Engineer: The target is the TGS domain of threonine--tRNA ligase from Mycobacterium avium: MTVPATDSWPAPIRVPAGTTAAAAVRDAGLPGRGAPDAVVVVRDASGTLRDLSWVPDTDAEVVPVA

The starting antibody Fv, numbered sequentially along each chain, is: VH: DVQLVESGGGLVQPGGSRKLSCAASGFTFSDYAMHWVRQAPEKGLEWVAYISEGGSVIYYADTVKGRFTISRDNPKNTLFLQMTSLRSEDTAMYYCAREGKTGSSYNLGLDVWGAGTTVTVSS VL: DIQLTQSPASLAVSLGQRVTISCRASESVSVSGNSFLQWYQQKPGQPPKLLIYAASNLESGVPARFSGSGSGTDFSLNIHPVEEDDIAMYFCQQSFKMPLTFGGGTKLEIK

Folding the sequences together gives this model.
């Protein structure tokens, strides 16, 4: 599976309700902890930065921040 | 050379409209989120709007929400700010600014600014 | 909205001295061990110039006599030694939460 290197990245990714932002980052194929360009936080729809341990109550869209 | 050049400012009556442009050169414009920031005399710096690289994520300051529209034309390397229902308190120097990166990481600082274009709202 | 309060509002120092400018945020701008706080310099008739990003990282091309420190709600910009070229306004700015906000500025003059 190849993820396109398009102008859509960094694009919003979905964080299903009840799951961590970390899981969503991993499932999107984005660099994780220990990688040179690891995603550190995500920005939620309101524009607030959230820790990767964040678990939304409803499905959310976030923008990864490395 | 990395450069941002604003245009479209000038004198406008209250309630009027104005569209600002920001021409980018010297970098891959579509790889960078962009901002508008304004500075009124004696009021300091006020962030106005944000648009993501592809244009899918947009934020506005409450003071301009509903009146200003940020947009971008990536093939033309141009950022826009459509202003409507202008008020005297919108009088300011308007800067476009690029959100910086460190490698593939975002530093979230505004690392490149244009020289600005002045909008004066006066009856 | 996160309010940023800078102090002092202005100061005058002799060449070669140390300057410390404070920025206090109304709520934390730090998450996951990162602080989303920037410092800018603005000279008359010019746009702001980025000096420090993420509280303590020196932007490329900025002299090493500038440094930043702090976390959470309390941040400082340090200039040592102060040079003639440093006559300017200095602003802090947070990128933790929309709307992005700036401090009110600090005017630095040389005696």
């Amino acid at each position: 599976m190849t993820v396109p290197a398009t102008d859509s990245w960094p694009a919003p990714i979905r964080v299903p309700a009840g799951t961590t932002a970390a899981a969503a980052v991993r499932d999107a194929g984005l660099p994780g902890r220990g990688a040179p360009d690891a995603v550190v936080v995500v920005r939620d729809a309101s524009g607030t930065l959230r820790d990767l341990s964040w678990v939304p109550d409803t499905d959310a869209e976030v923008v990864p921040v490395a | 050379d990395v450069q941002l050049v604003e245009s479209g400012g000038g004198l406008v009556q209250p309630g009027g409209s104005r569209k600002l442009s920001c021409a980018a050169s010297g970098f891959t414009f579509s790889d960078y989120a962009m901002h508008w920031v304004r500075q009124a005399p004696e009021k300091g710096l006020e962030w106005v709007a944000y648009i993501s690289e592809g244009g899918s994520v947009i934020y506005y300051a409450d003071t301009v929400k509903g009146r200003f529209t940020i947009s971008r034309d990536n093939p033309k390397n141009t950022l826009f700010l459509q202003m409507t229902s202008l008020r005297s308190e919108d009088t300011a120097m308007y800067y476009c600014a690029r959100e910086g990166k460190t490698g593939s990481s975002y530093n979230l600082g505004l690392d490149v600014w244009g020289a600005g274009t002045t909008v004066t709202v006066s009856s | 909205d996160i309010q940023l309060t800078q102090s002092p509002a202005s100061l005058a120092v002799s060449l070669g001295q140390r300057v410390t400018i404070s920025c206090r945020a109304s709520e934390s701008v730090s998450v996951s061990g990162n602080s989303f706080l920037q410092w800018y310099q603005q000279k008359p008739g010019q746009p702001p110039k980025l000096l420090i990003y993420a509280a303590s990282n020196l932007e490329s091309g900025v002299p090493a006599r500038f440094s930043g420190s702090g976390s959470g709600t309390d941040f400082s910009l340090n200039i040592h030694p102060v040079e003639e070229d440093d006559i300017a306004m200095y602003f802090c700015q947070q990128s933790f939460k929309m709307p992005l906000t700036f401090g009110g500025g600090t005017k630095l003059e040389i005696k």

Analyst: All structures and effects on binding here are computed predictions, not measurements.

Engineer: What does VH p.Val57Gln + p.Tyr59Arg do in CDR-H2?

Analyst: It ranks lower than the starting design, which remains the running best. VH Val57 rests on target Pro12 and Val63, while VH Tyr59 lies against target Arg43 and Gly47 and hydrogen-bonds to the Asp44 backbone. The variant cannot be placed reliably. Lost hydrophobic contact or repulsion from Arg43 could be responsible, but the changes are not separated.

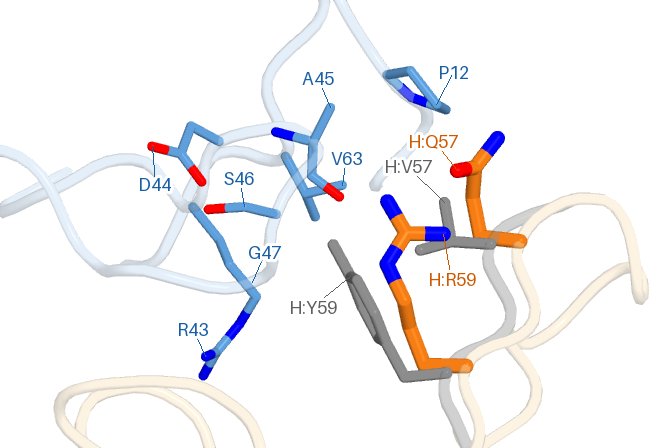
VH p.Val57Gln + p.Tyr59Arg overlaid on the earlier pose near target Pro12, Arg43 and Val63, with old side chains gray, new ones orange and target residues blue. Dashes in these pictures mark polar contacts in a single prediction; some don't hold up in repeat predictions, and the text doesn't count them.

Engineer: And VH p.Tyr106Val, in CDR-H3?

Analyst: Predicted affinity increases sharply, making this the running best. The tyrosine only grazes target Val65 and Ala66. Valine settles against target Val40, and VH Leu108 now reaches target Val65. A compact side chain may let the loop sit closer to this hydrophobic patch.

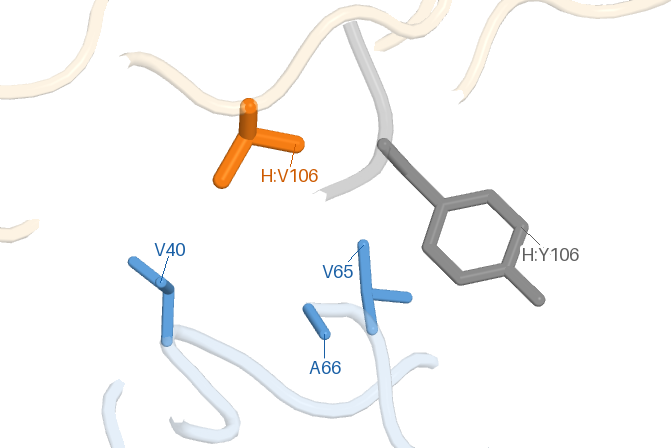
VH p.Tyr106Val near target Val40, Val65 and Ala66, with the old binder overlaid on the new pose.

Engineer: What about VH p.Leu108Lys in the same loop?

Analyst: Computed binding goes down steeply, so leucine stays. Its contact with target Val65 gives way to an uncertain pose. A charged amine is probably a poor partner for that nonpolar surface.

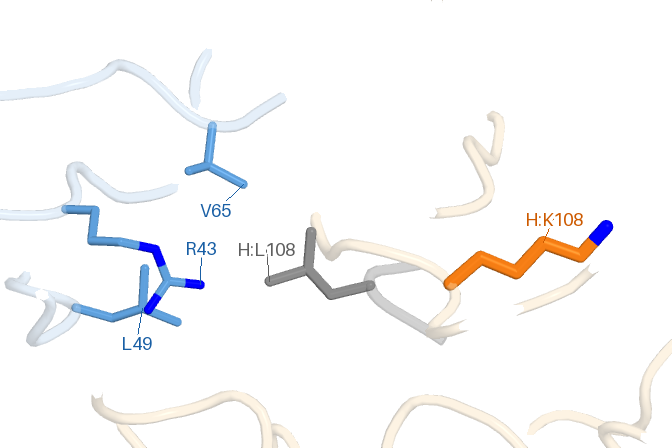
VH p.Leu108Lys overlaid on the earlier pose near target Arg43, Leu49 and Val65.

Engineer: How does VL p.Lys97Thr fare in CDR-L3?

Analyst: It is computed to be favorable and joins the running best. The lysine merely brushes target Arg43, Gly47 and Thr48. Threonine both nestles against Thr48 and hydrogen-bonds to it, so a short side chain with a hydroxyl seems well matched.

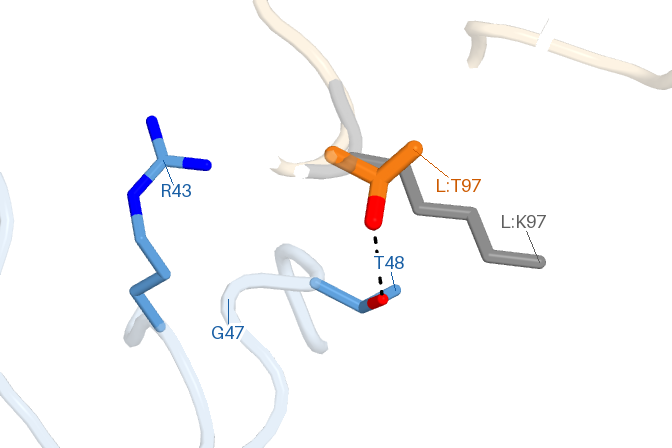
VL p.Lys97Thr beside target Arg43, Gly47 and Thr48.

Engineer: And its neighbor, with VL p.Phe96Leu?

Analyst: That is expected to be a weaker binder and is dropped. Leucine keeps the backbone hydrogen bond with target Leu49 but loses phenylalanine's packing on Thr48 and Leu49. VH Leu108 also leaves target Val65, and VL Ser95 and Met98 lose contact with target Arg43. The broad ring may steady the wider interface.

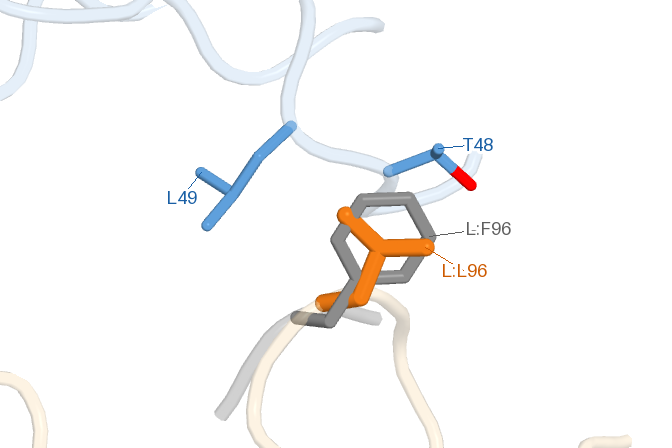
VL p.Phe96Leu beside target Thr48 and Leu49.

Engineer: What happens with VL p.Thr97Ile?

Analyst: Predicted affinity decreases, and threonine stays. Isoleucine is also beta-branched and still leans on target Thr48, but its side chain cannot hydrogen-bond. That suggests the hydroxyl matters.

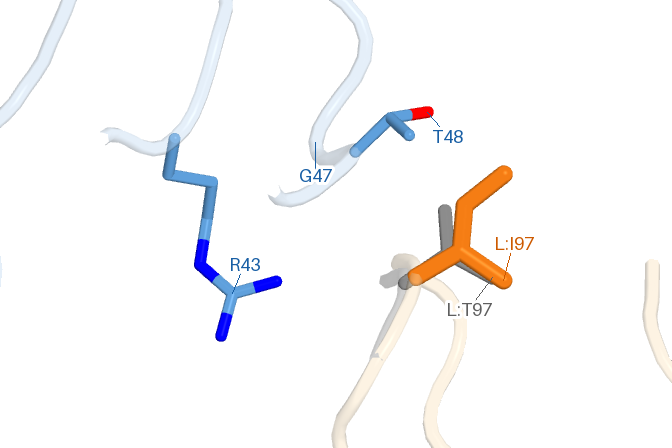
VL p.Thr97Ile beside target Arg43, Gly47 and Thr48.

Engineer: What about VL p.Ser95Lys, also in CDR-L3?

Analyst: It ranks far lower and is discarded. The serine's backbone hydrogen-bonds to target Arg43, whereas the lysine variant has no dependable pose. Extra length and a positive charge near an arginine are both plausible causes.

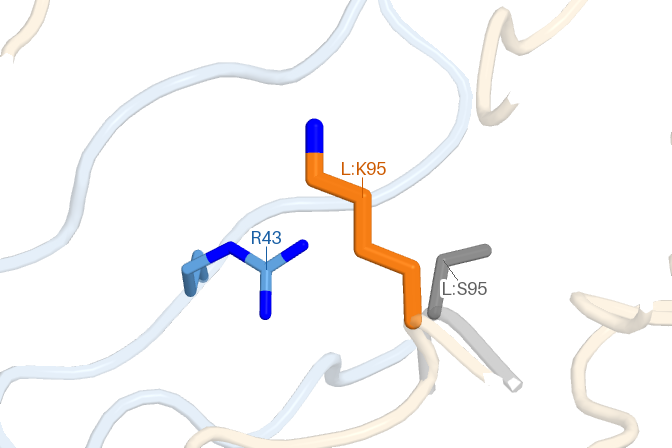
VL p.Ser95Lys near target Arg43.

Engineer: Back in CDR-H2, what does VH p.Tyr59Phe do?

Analyst: Computed binding is about level, so the running best keeps tyrosine. Phenylalanine retains the packing on target Arg43 and Gly47 and adds Ala45 and Ser46, while VL Ser95 loses its bond to Arg43. In this background the ring appears sufficient without the hydroxyl.

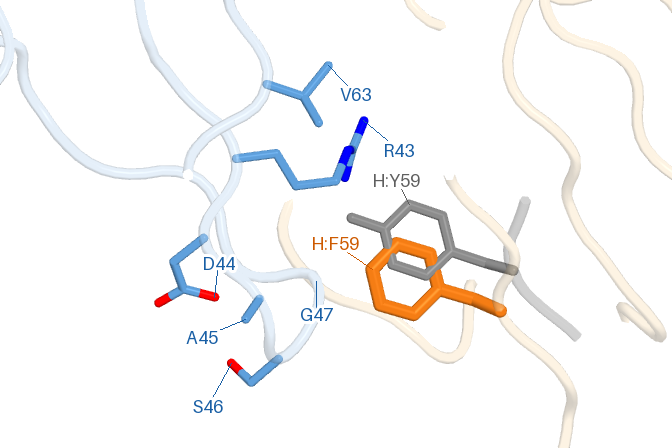
VH p.Tyr59Phe beside target Arg43 through Gly47 and Val63.

Engineer: And VH p.Gly54Asn in that loop?

Analyst: Predicted affinity is essentially unchanged, and glycine stays. It has no consistent contact with the target, and asparagine only skims target Trp9, probably too lightly to matter.

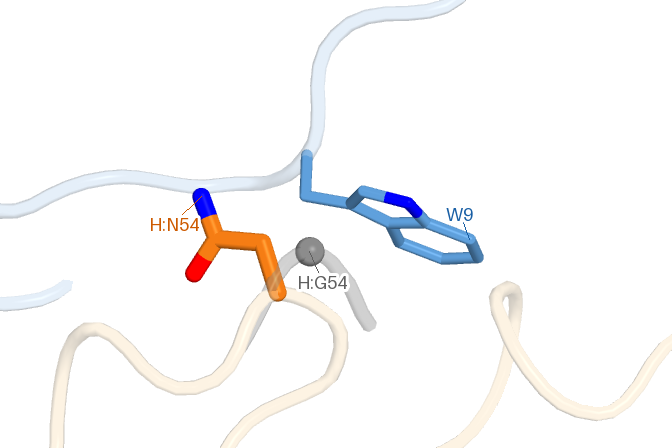
VH p.Gly54Asn near target Trp9.

Engineer: How about VH p.Ser52Leu + p.Glu53Gln, just before it?

Analyst: Computed binding goes up, and both changes enter the running best. Each original residue touches target Pro10. Leucine extends that to target Val63, and glutamine to target Trp9. VH Tyr59 gains packing on target Ala45 and Ser46 and a bond to the Ala45 backbone, though VL Ser95 loses its bond to target Arg43. Fuller coverage of a nonpolar surface may explain the gain, but the credit belongs to the pair.

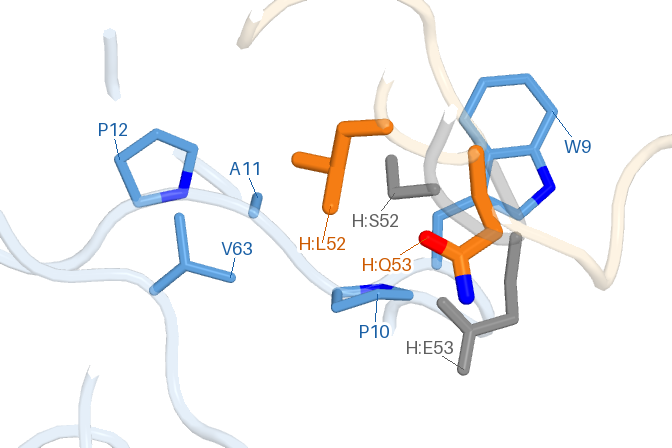
VH p.Ser52Leu + p.Glu53Gln beside target Trp9 through Pro12 and Val63.

Engineer: What does VH p.Val106Trp do in CDR-H3?

Analyst: It is computed to be strongly unfavorable, so valine stays. Tryptophan keeps valine's contacts with target Val40 and Ala66, adding Val65 and a backbone hydrogen bond with Ala66. VL Ser95 also regains its bond to target Arg43. These contacts do not explain the drop, though tyrosine's poorer showing here also suggests that large rings fit badly.

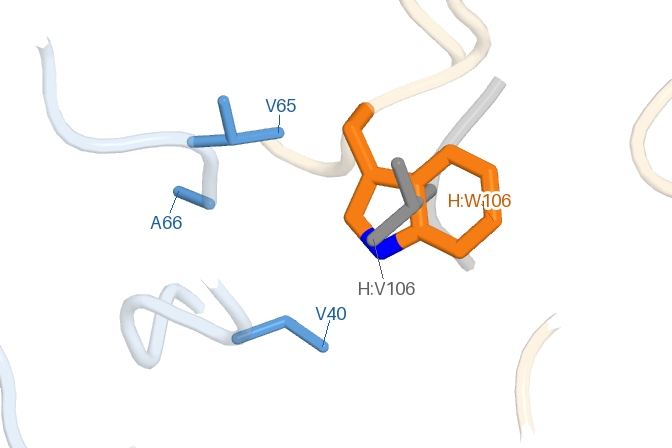
VH p.Val106Trp beside target Val40, Val65 and Ala66.

Engineer: And VL p.Ser32Ala, in CDR-L1?

Analyst: This variant is expected to be a much weaker binder and is set aside. Serine hydrogen-bonds to target Asp51, which alanine hardly reaches. Since only a hydroxyl is removed, that bond to the carboxylate looks important.

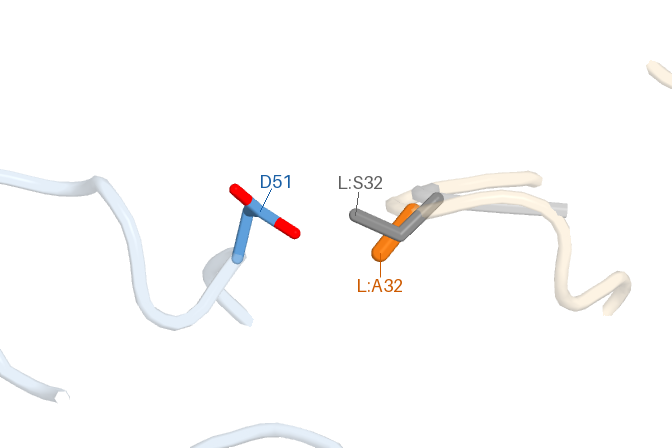
VL p.Ser32Ala beside target Asp51.

Engineer: What about VH p.Gln53Met + VL p.Val31Tyr, in CDR-H2 and CDR-L1?

Analyst: Predicted affinity decreases greatly, and neither is kept. In the running best, VH Gln53 lies on target Trp9 and Pro10, and VL Val31 on target Asp51. The variant's placement is uncertain. Tyrosine might crowd the Asp51 region, but either change could be responsible.

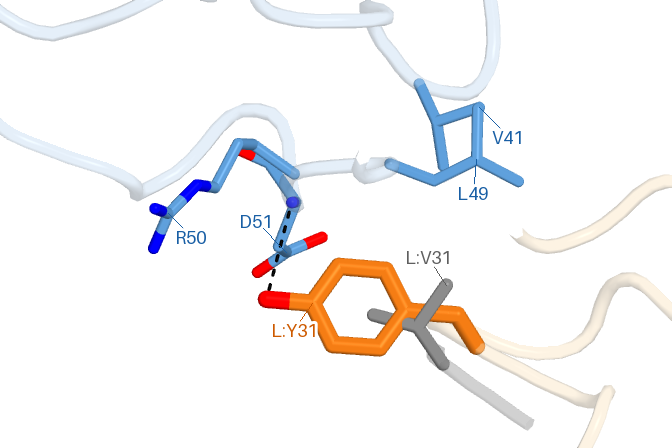
VL p.Val31Tyr near target Val41, Leu49, Arg50 and Asp51.

Engineer: How does VH p.Leu52Ser + VL p.Phe96Tyr compare?

Analyst: It ranks lower, leaving the running best as it is. VH Ser52 keeps target Pro10 but loses Val63. VL Tyr96 preserves the contacts with target Thr48 and Leu49 and adds a bond from its backbone to Arg43. The pose moves: VH Gly54 and Ser56 gain backbone-directed bonds to target Trp9 and Pro10, while VH Tyr59 loses those to target Asp44 and Ala45. The trade seems unhelpful, but neither change is isolated.

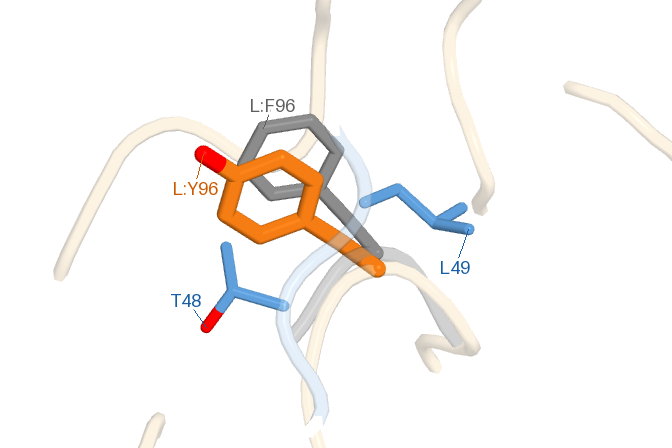
VL p.Phe96Tyr beside target Thr48 and Leu49.

Engineer: And VH p.Ser56Asp, in CDR-H2?

Analyst: It ranks about the same, and serine stays. Both residues make only glancing contact with target Pro12, so the added charge probably sits at the rim with little effect.

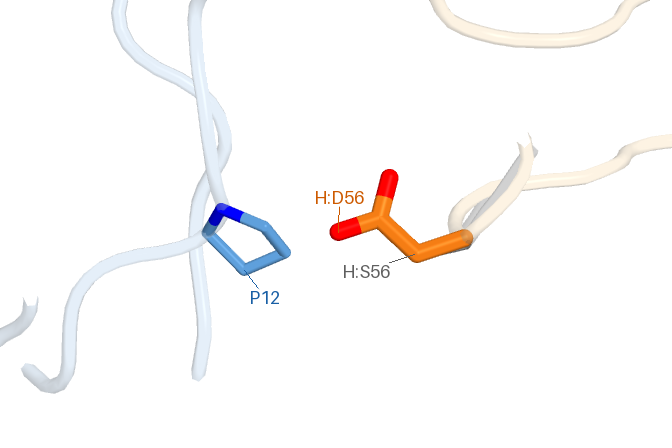
VH p.Ser56Asp near target Pro12.

Engineer: What does VL p.Val31Asn do?

Analyst: Computed binding goes down sharply, so valine remains. Valine sits against target Asp51, but with asparagine no trustworthy pose emerges. Together with the tyrosine-containing variant, this hints that the position prefers a small nonpolar residue, despite the acid beside it.

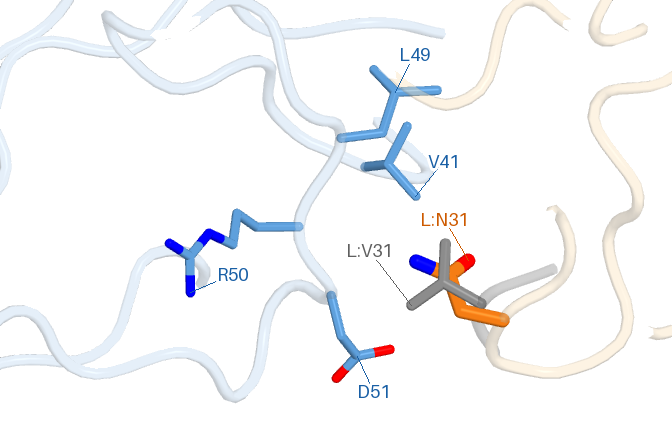
VL p.Val31Asn overlaid on the earlier pose near target Val41, Leu49, Arg50 and Asp51.

Engineer: What about VL p.Phe36Asn + p.Phe96Met, in CDR-L1 and CDR-L3?

Analyst: The pair is computed to be highly unfavorable and is not kept. VL Phe36 covers target Val41 and Leu49, whereas asparagine scarcely meets Leu49. VL Met96 keeps only the backbone bond with Leu49, losing the ring's packing there and on target Thr48. VL Val31 gains contact with Leu49, but VH Tyr59 and Leu108 lose packing. Removing both rings probably leaves Leu49 poorly enclosed, though their shares are unknown.

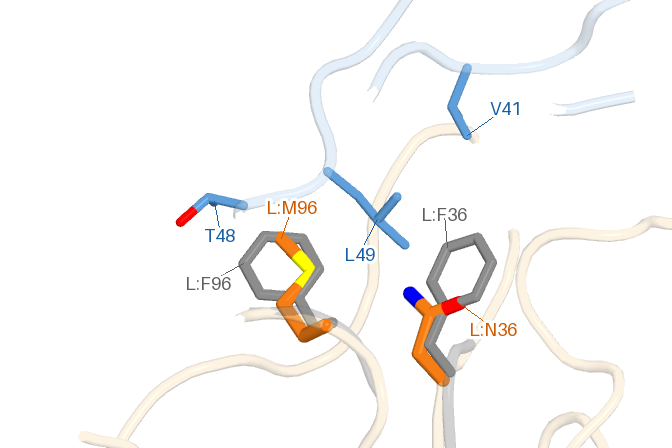
VL p.Phe36Asn + p.Phe96Met beside target Val41, Thr48 and Leu49.

Engineer: And VL p.Ser95Tyr?

Analyst: Predicted affinity decreases, so serine stays. It only lightly touches target Arg43 and Leu49 in the running best. Tyrosine stacks against Arg43 and hydrogen-bonds to it, and VH Tyr50 gains a bond there too, but VL Met98 loses its packing on that arginine. The contacts alone do not settle why this loses. As with lysine, the side chain may be too large.

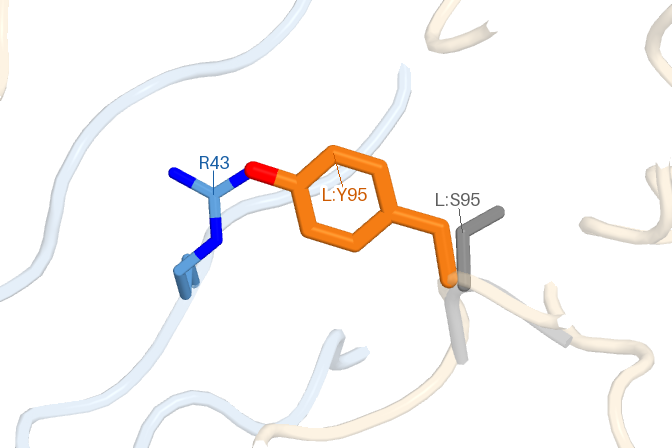
VL p.Ser95Tyr beside target Arg43.

Engineer: Which design is best overall?

Analyst: The one carrying VH p.Ser52Leu + p.Glu53Gln + p.Tyr106Val and VL p.Lys97Thr. It ranks far higher than the start, with a confidently predicted interface. Its sequence is: VH: DVQLVESGGGLVQPGGSRKLSCAASGFTFSDYAMHWVRQAPEKGLEWVAYILQGGSVIYYADTVKGRFTISRDNPKNTLFLQMTSLRSEDTAMYYCAREGKTGSSVNLGLDVWGAGTTVTVSS VL: DIQLTQSPASLAVSLGQRVTISCRASESVSVSGNSFLQWYQQKPGQPPKLLIYAASNLESGVPARFSGSGSGTDFSLNIHPVEEDDIAMYFCQQSFTMPLTFGGGTKLEIK

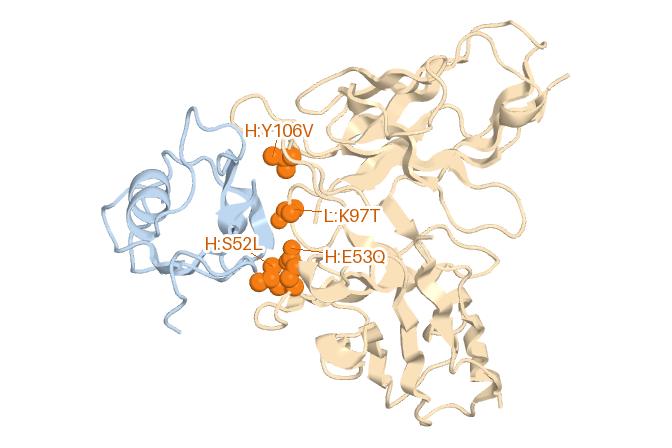
The whole final complex, with the target pale blue, the binder pale orange and side chains that differ from the start as orange spheres.

Engineer: What does this target want from a binder?

Analyst: The predictions favor compact hydrophobic residues at VH 106 and 108, against target Val40, Val65 and Ala66, and phenylalanines at VL 36 and 96 around target Leu49. The backbones of VL Phe96 and Met98 pair with target Leu49 and Gly47. Small hydroxyl side chains are preferred at VL 32 and 97, for target Asp51 and Thr48, with valine at VL 31.

In CDR-H2, they favor Leu52 with Gln53 over target Trp9, Pro10 and Val63, Val57 on target Pro12, and an aromatic ring at VH 59 along target Arg43 to Gly47. VH 54 and 56 tolerate the changes tried.

They disfavor large rings at VH 106, lysine at VH 108, bulk at VL 95, asparagine at VL 31, and losing either hydroxyl or the VL Phe96 ring. More contacts alone do not guarantee higher predicted affinity.